The binder, a nanobody, covers a patch of an acyl dehydratase from Pseudonocardia where several strands lie between a short helix and the loop near the chain's end. The surface mixes hydrophobic side chains with polar and charged ones.

Target sequence: MHRQGPLTERTGEHFEDIPFDALTPGRTFRAELHLTEDLVREYGRLCGTADEPRTTVSPAVYCTFLPTFRALNGRLEQGTVHVEQRLEVRRAVPVGTVLEAETTVRSRQGTRRQVVLETVFTDDAGIVCTSTSTYLWGFARP

Starting binder sequence: QVQLVETGGGLVQPGGSLRLSCTASGFDFSKRSMTWYRQAPGKQRELVAVIVSMNGRTNYTDSVRGRFTISRDNTKNMVYLQMNSLKPEDTAVYYCNVVNDDSWGQGTQVTVSS

Folding the sequences together gives this model.
Amino acid sequence: MHRQGPLTERTGEHFEDIPFDALTPGRTFRAELHLTEDLVREYGRLCGTADEPRTTVSPAVYCTFLPTFRALNGRLEQGTVHVEQRLEVRRAVPVGTVLEAETTVRSRQGTRRQVVLETVFTDDAGIVCTSTSTYLWGFARP
Amino acid sequence: QVQLVETGGGLVQPGGSLRLSCTASGFDFSKRSMTWYRQAPGKQRELVAVIVSMNGRTNYTDSVRGRFTISRDNTKNMVYLQMNSLKPEDTAVYYCNVVNDDSWGQGTQVTVSS
């Protein structure tokens, strides 16, 4: 039984796995990230950081795969493991903000099954956060 | 400087067990995800298991799932690989490694032979 993460459940459609070979180093793609109350609450609860509403967004939300999912119309390949995360947060933004997310494939290492994605989140005033995620892509297939 | 020392390898019969250990130094161990790789003669090094620092979850390649268990002890800067129900195809040099790091130890030889 396949379990979709909270980031992919909203459409009810089946999405194709993004294959390892589609993640060509240097490839970029764009999407919007809408920092809705629901999304902020979901990430606050999952990370255990906030049980109270806040007027600004917790950095935990920038760990999301949503920009890649939306830009590529695809999900993490089954068995993909999120193994490292780095955030460089420049400033807080209010709940309700819409960010442009530009993701770059920084590396793909076949012998490690490793992919590094870097997403730069911006608003009209500039960079809000740079998020770097490391995955072992399709490694732990059942 | 990242330093990794693998121990615990040896010669065992099919169906036997071994526990590999890896002593890690030169980095903030508790914040880094750790892996085991293996390299059989004439083959490419392959990822075997991972233990994720962020949430402690473990994952395995298909051929070892259910037989191998990765674990760690952050107080001793150690990572382990418990290998049960060993098969001849598990014969390899085993290496631990830090995710996103190019440093390697000498590895430890595991030989499964009847």

Every structure here is computed rather than measured, as is every rise or fall in binding. Numbering is sequential along each chain, with no antibody scheme, and residues are the binder's unless marked as the target's. Each step alters the incumbent, the best design so far, and is compared with it.

Which way does binding move with p.Met54Tyr/p.Val99Asn? Met54 in CDR2 only grazes the target strand from His82 to Gln85, while Val99 in CDR3 rests against target Val83 and Glu84. Predicted binding deteriorates sharply, and no reliable pose emerges. A polar amide may suit Val99's spot poorly, though either substitution could be responsible.

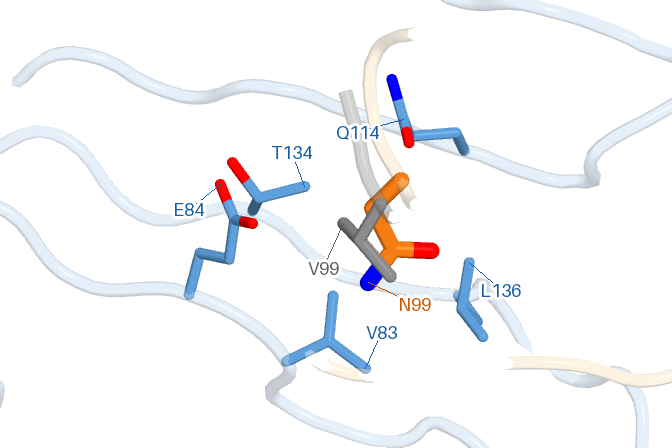
The p.Val99Asn site near target Val83 and Glu84, with the old side chain gray, the new one orange and target residues blue. In every panel, a dashed line is a polar contact in that particular model; the text goes by what most predictions agree on, which may be fewer bonds.

Does p.Met54Ser/p.Asn100Gly make a better binder? Met54 makes little contact, whereas Asn100 in CDR3 hydrogen-bonds to target Glu84, Gln114 and Thr134. No, it is predicted to bind far worse, without a dependable placement. Glycine has no side chain to make those bonds, a plausible cause.

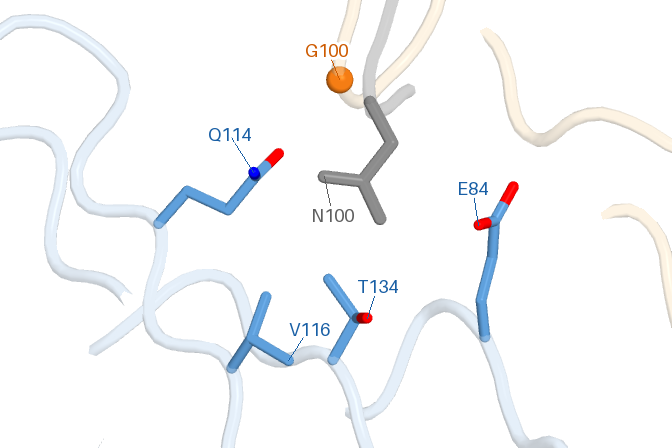
The p.Asn100Gly site beside target Glu84, Gln114 and Thr134.

Is p.Arg32Lys/p.Asn59Tyr likely to harm binding? Arg32 in CDR1 forms a salt bridge with target Glu84, and Asn59 in CDR2 lies against target Val81, Phe139 and Ala140. No, a benefit is predicted, and both substitutions enter the incumbent. Lys32 keeps the bridge, and Tyr59 meets the same hydrophobic residues, which its ring probably covers better. Elsewhere, backbone hydrogen bonds form from Val98 to target Arg112 and from Asn100 to target Gln114, while Asp102's salt bridge and Thr61's packing disappear. Neither substitution can be credited alone.

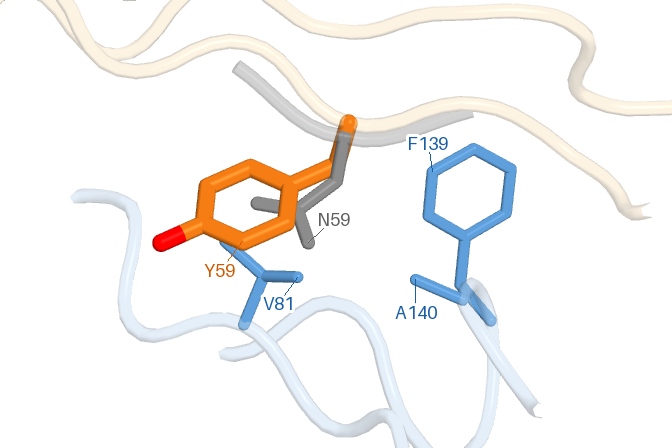
The p.Asn59Tyr site with target Val81, Phe139 and Ala140.

Can I order p.Val50Phe/p.Asp101Trp without worrying about binding? Val50 in CDR2 sits against target Leu136 and Phe139, and Asp101 in CDR3 hydrogen-bonds through its backbone to target Arg112. No, binding is expected to drop steeply. No trustworthy pose is found, perhaps because the large rings crowd the interface.

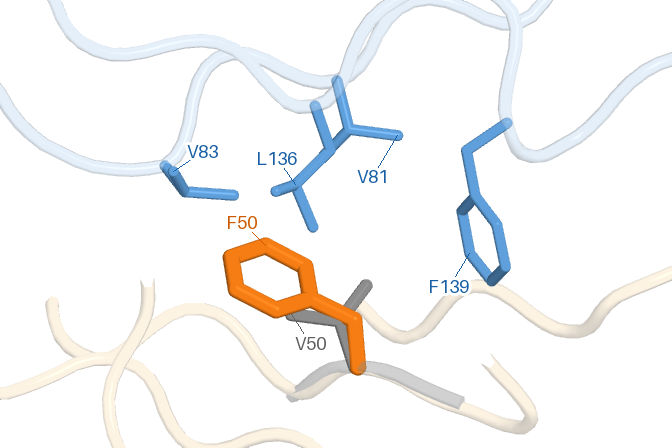
The p.Val50Phe variant laid onto the earlier pose, near target Leu136 and Phe139.

Were the binder to carry p.Ser33Asp/p.Val52Leu, how would it fare? Ser33 in CDR1 hydrogen-bonds to the backbone of target Val83, a residue that Val52 in CDR2 also contacts. It is predicted to fare far worse, and its placement is uncertain. Aspartate may be repelled by target Glu84, or leucine may fit badly.

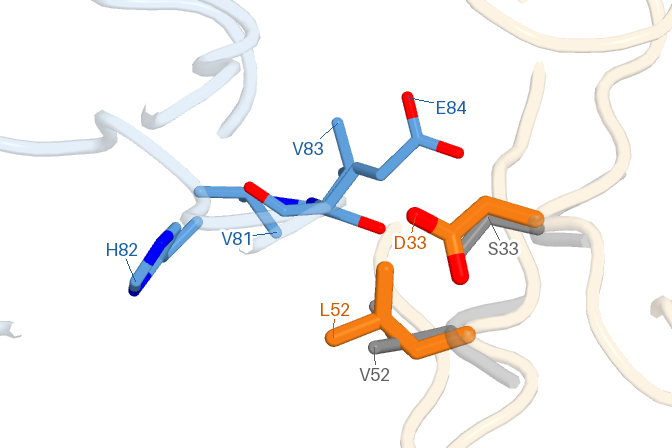
The p.Ser33Asp/p.Val52Leu variant laid onto the earlier pose, along target Val81 to Glu84.

Gain, loss or no change from p.Tyr59Asn/p.Asn100Gly? Tyr59 covers target Val81, Phe139 and Ala140, and Asn100 bonds to target Glu84, Gln114 and Thr134. A loss is predicted. Asn59 reaches only target Val81, and Gly100 keeps just the backbone bond to target Gln114. Met54's new contact with target Gln85 apparently cannot compensate.

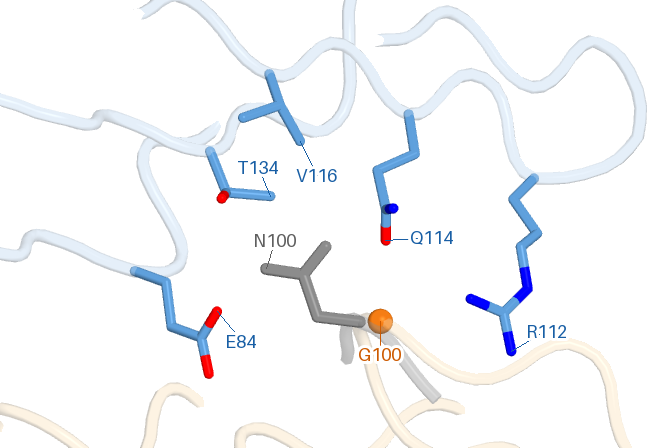
The p.Asn100Gly site among target Glu84, Arg112, Gln114 and Thr134.

In which direction does p.Thr35Tyr/p.Val50Pro shift binding? Thr35 in CDR1 brushes target Leu136, and Val50 contacts target Leu136 and Phe139. Computed binding goes down. Pro50 keeps those contacts, and Tyr35 only skims the surface. Tyr37 gains a hydrogen bond to target Arg112, but Arg65, Val98 and Asn100 lose bonds involving backbone atoms, suggesting that the binder sits differently.

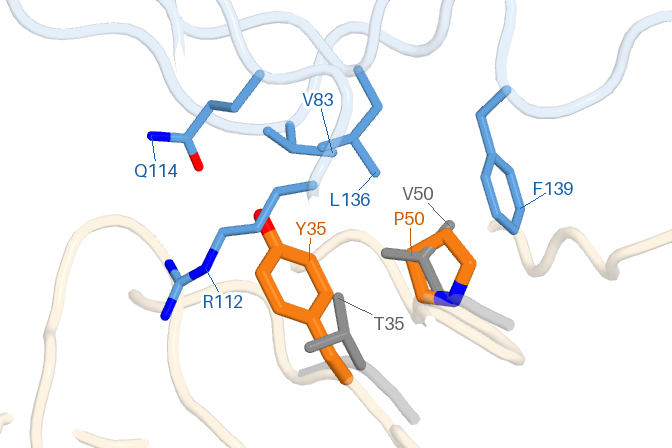
The p.Thr35Tyr/p.Val50Pro sites near target Arg112, Leu136 and Phe139.

Would you agree that p.Lys32Ile/p.Val99Trp beats the incumbent? Lys32 pairs with target Glu84, and Val99 leans on target Val83. No, modelled binding is far worse, with no convincing pose. Isoleucine cannot form the salt bridge, and tryptophan may be too bulky here.

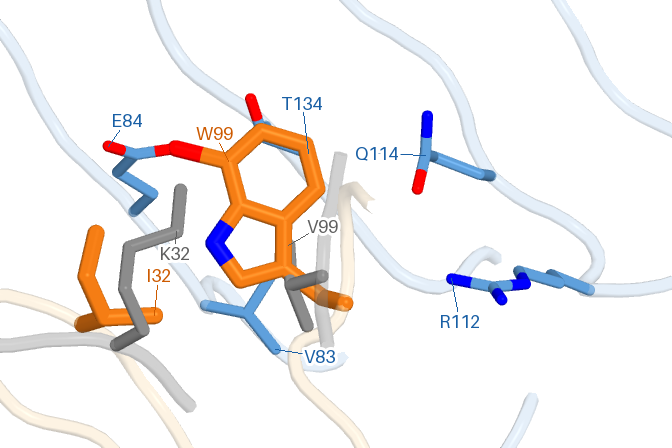
The p.Lys32Ile/p.Val99Trp sites near target Val83, Glu84 and Gln114.

Should p.Val52Ala/p.Asp101Ser be expected to hurt? Val52 contacts target Val83, and Asp101's backbone bonds to target Arg112. Yes, the predicted harm is large, and the binder cannot be placed with confidence. Alanine offers less hydrophobic surface, and serine might alter the CDR3 loop, but the cause remains open.

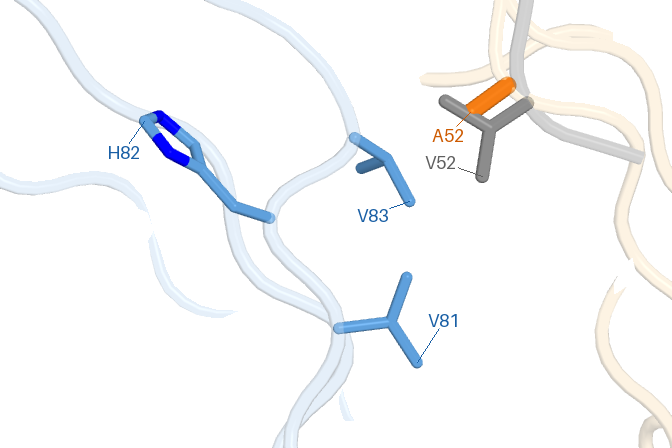
The p.Val52Ala site beside target Val81, His82 and Val83.

Is p.Asn97Asp/p.Val99Lys safe to order? Asn97 in CDR3 hydrogen-bonds to target Arg112, and Val99 rests on target Val83. No, predicted binding falls heavily. Asp97 does form a salt bridge with target Arg112, but Lys99 leaves target Val83, and Asn100 loses its bond to target Glu84. These and other losses seem to outweigh the new charge pair.

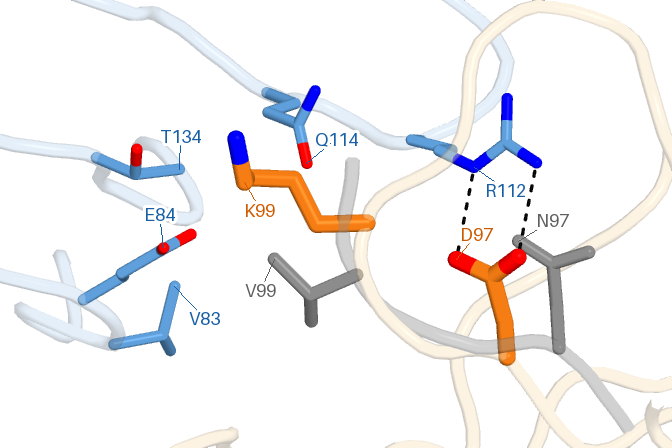
The p.Asn97Asp/p.Val99Lys sites with target Val83, Arg112 and Gln114.

How would a binder carrying p.Met54Trp/p.Asp102Ser compare with the incumbent? Met54 has no lasting contact, and Asp102 in CDR3 only brushes target Gln109 and Arg112. It is predicted to bind better, and both substitutions are carried forward. Trp54 lies across target His82, Val83 and Glu84, and Ser102's backbone bonds to target Arg112. Val99 and Trp104 gain packing, while Val52's packing and Val98's bond lapse. The broad ring plausibly uses a poorly covered stretch of strand, though its contribution is not isolated.

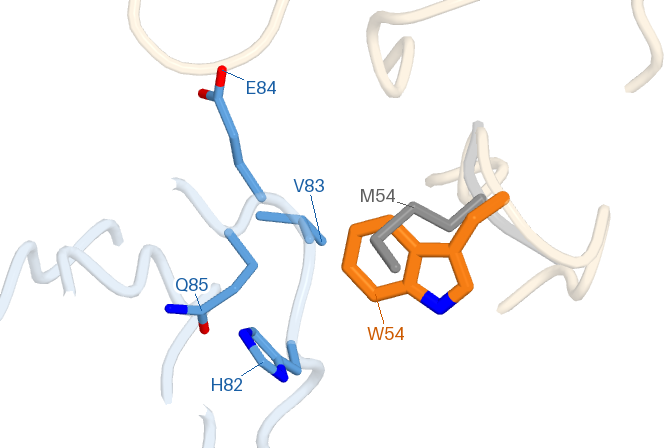
The p.Met54Trp site along target His82 to Gln85.

Does p.Val99Asn/p.Asn100Gly bring a gain, a loss or no change? Val99 now contacts target Val83 and Thr134, next to Asn100's bonds with target Glu84, Gln114 and Thr134. It brings a large predicted loss. Asn99 stays on target Val83 and bonds to target Glu84, but Gly100 hardly reaches the target. An amide one position earlier appears to be no replacement.

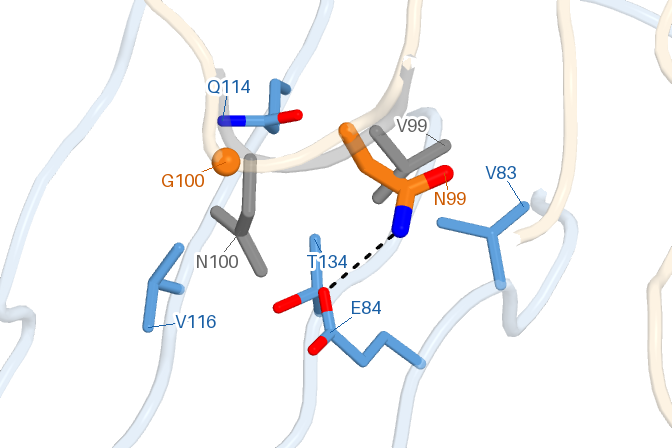
The p.Val99Asn/p.Asn100Gly sites with target Val83, Glu84, Gln114 and Thr134.

Does binding move up or down with p.Tyr59Gly/p.Asn100Ala? Tyr59 spans target Val81, Phe139 and Ala140, and Asn100 links target Glu84, Gln114 and Thr134. Predicted binding moves far down. Gly59 merely grazes target Phe139, Ala100 retains only its backbone bond, and Asn97 and Trp104 let go of target Arg112. Shrinking both side chains probably removes hydrophobic and polar support together.

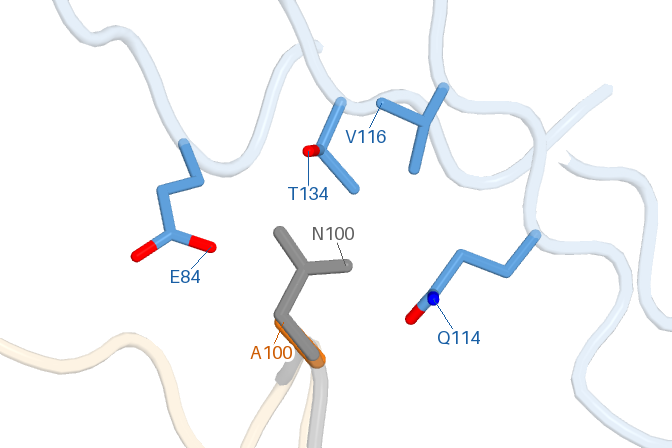
The p.Asn100Ala site facing target Glu84, Gln114 and Thr134.

Is it fair to call p.Val52Thr/p.Asp101Gln an improvement? Val52 now only skims target Val81 to Val83, and Asp101's backbone bonds to target Arg112. No, it is computed to bind far worse. Thr52 remains marginal and Gln101 keeps the bond, so local contacts do not explain the drop, although Tyr37 and Asn97 lose hydrogen bonds to target Arg112.

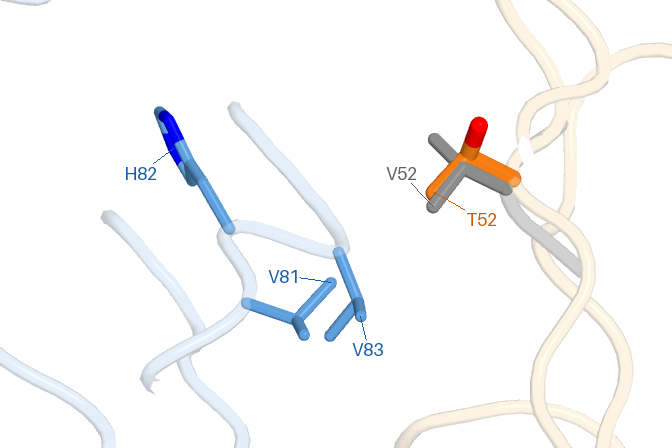
The p.Val52Thr site near target Val81, His82 and Val83.

Is harm likely from p.Trp54Tyr/p.Tyr59Asn? Trp54 covers target His82 to Glu84, and Tyr59 covers target Val81, Phe139 and Ala140. Yes, weaker binding is predicted. Tyr54 hydrogen-bonds to target His82 but no longer rests on target Glu84, and Asn59 misses target Phe139. Ser102 and Trp104 also release target Arg112. Broad aromatic coverage may be worth more here than added hydrogen bonding.

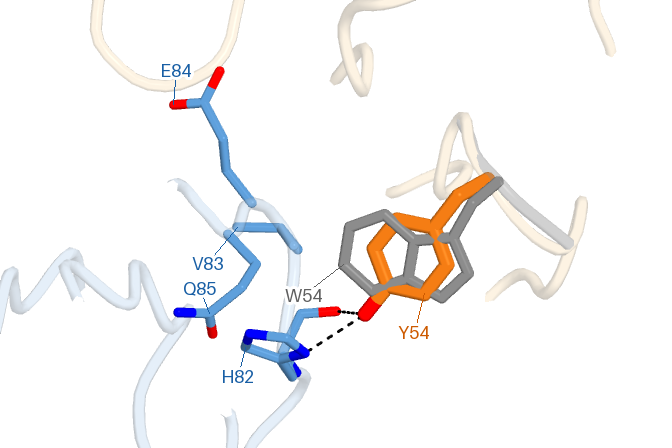
The p.Trp54Tyr site along target His82 to Gln85.

Can I order p.Asn97Arg/p.Ser103Ala and expect binding to hold? Asn97 hydrogen-bonds to target Arg112, which Ser103 in CDR3 touches only lightly. No, binding is predicted to drop. Arg97 puts a positive charge close to target Arg112, and Ala103 makes no stable contact. Repulsion is the likely reason.

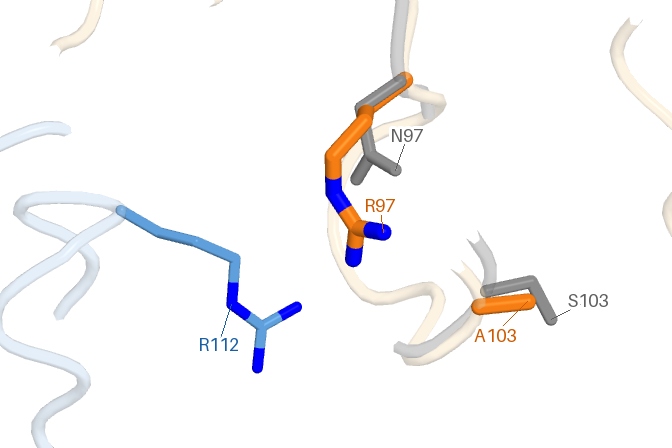
The p.Asn97Arg/p.Ser103Ala sites around target Arg112.

With p.Val99Ile/p.Asp101Trp, how would the binder fare? Val99 sits on target Val83 and Thr134, and Asp101's backbone bonds to target Arg112. It is expected to do worse. Ile99 adds contact with target Glu84 and Trp101 keeps its bond, but Asn100 and Ser102 lose their backbone bonds to the target. The added bulk may displace CDR3.

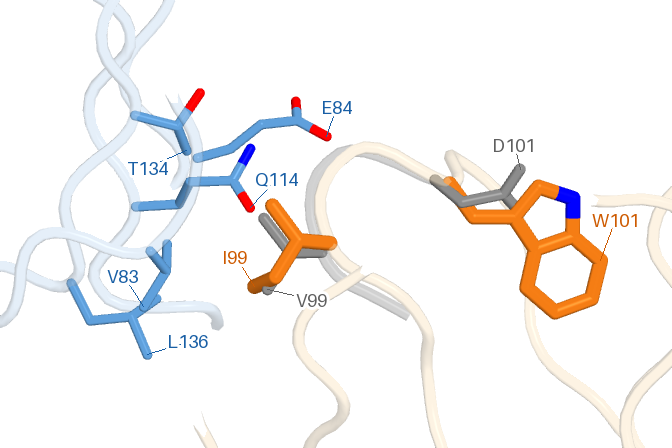
The p.Val99Ile/p.Asp101Trp sites with target Val83, Glu84, Gln114 and Thr134.

The best design overall carries p.Arg32Lys/p.Met54Trp/p.Asn59Tyr/p.Asp102Ser. It is predicted to bind far better than the starting binder, with a confidently modelled interface.

Its sequence is: QVQLVETGGGLVQPGGSLRLSCTASGFDFSKKSMTWYRQAPGKQRELVAVIVSWNGRTYYTDSVRGRFTISRDNTKNMVYLQMNSLKPEDTAVYYCNVVNDSSWGQGTQVTVSS

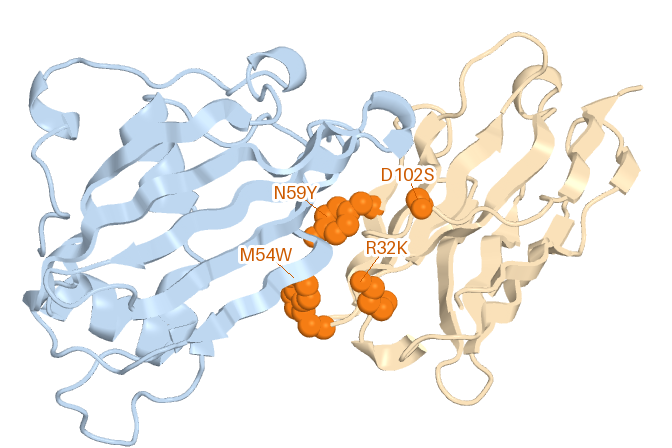
The whole final complex, with the target pale blue, the binder pale orange and side chains that differ from the start as orange spheres.

What does this target want from a binder? The predictions favor broad aromatic side chains in CDR2, with Trp54 over target His82 to Glu84 and Tyr59 over target Val81, Phe139 and Ala140, while hydrophobic Leu47 and Val50 cover target Leu136 and Phe139. Around target Val83 and Glu84, they favor positive Lys32, small Ser33, compact Val99 and the amide of Asn100, which also bonds to target Gln114 and Thr134. Target Arg112 is held by Tyr37, Asn97, Trp104 and the backbone of Asp101 and Ser102.

The predictions argue against stripping the side chain from binder position 100, shrinking 59, putting a positive charge at 97, or making 99 polar or larger. Every variant that alters Val50, Val52 or Asp101 also fares worse. Because the substitutions come in pairs, each of these preferences remains an inference.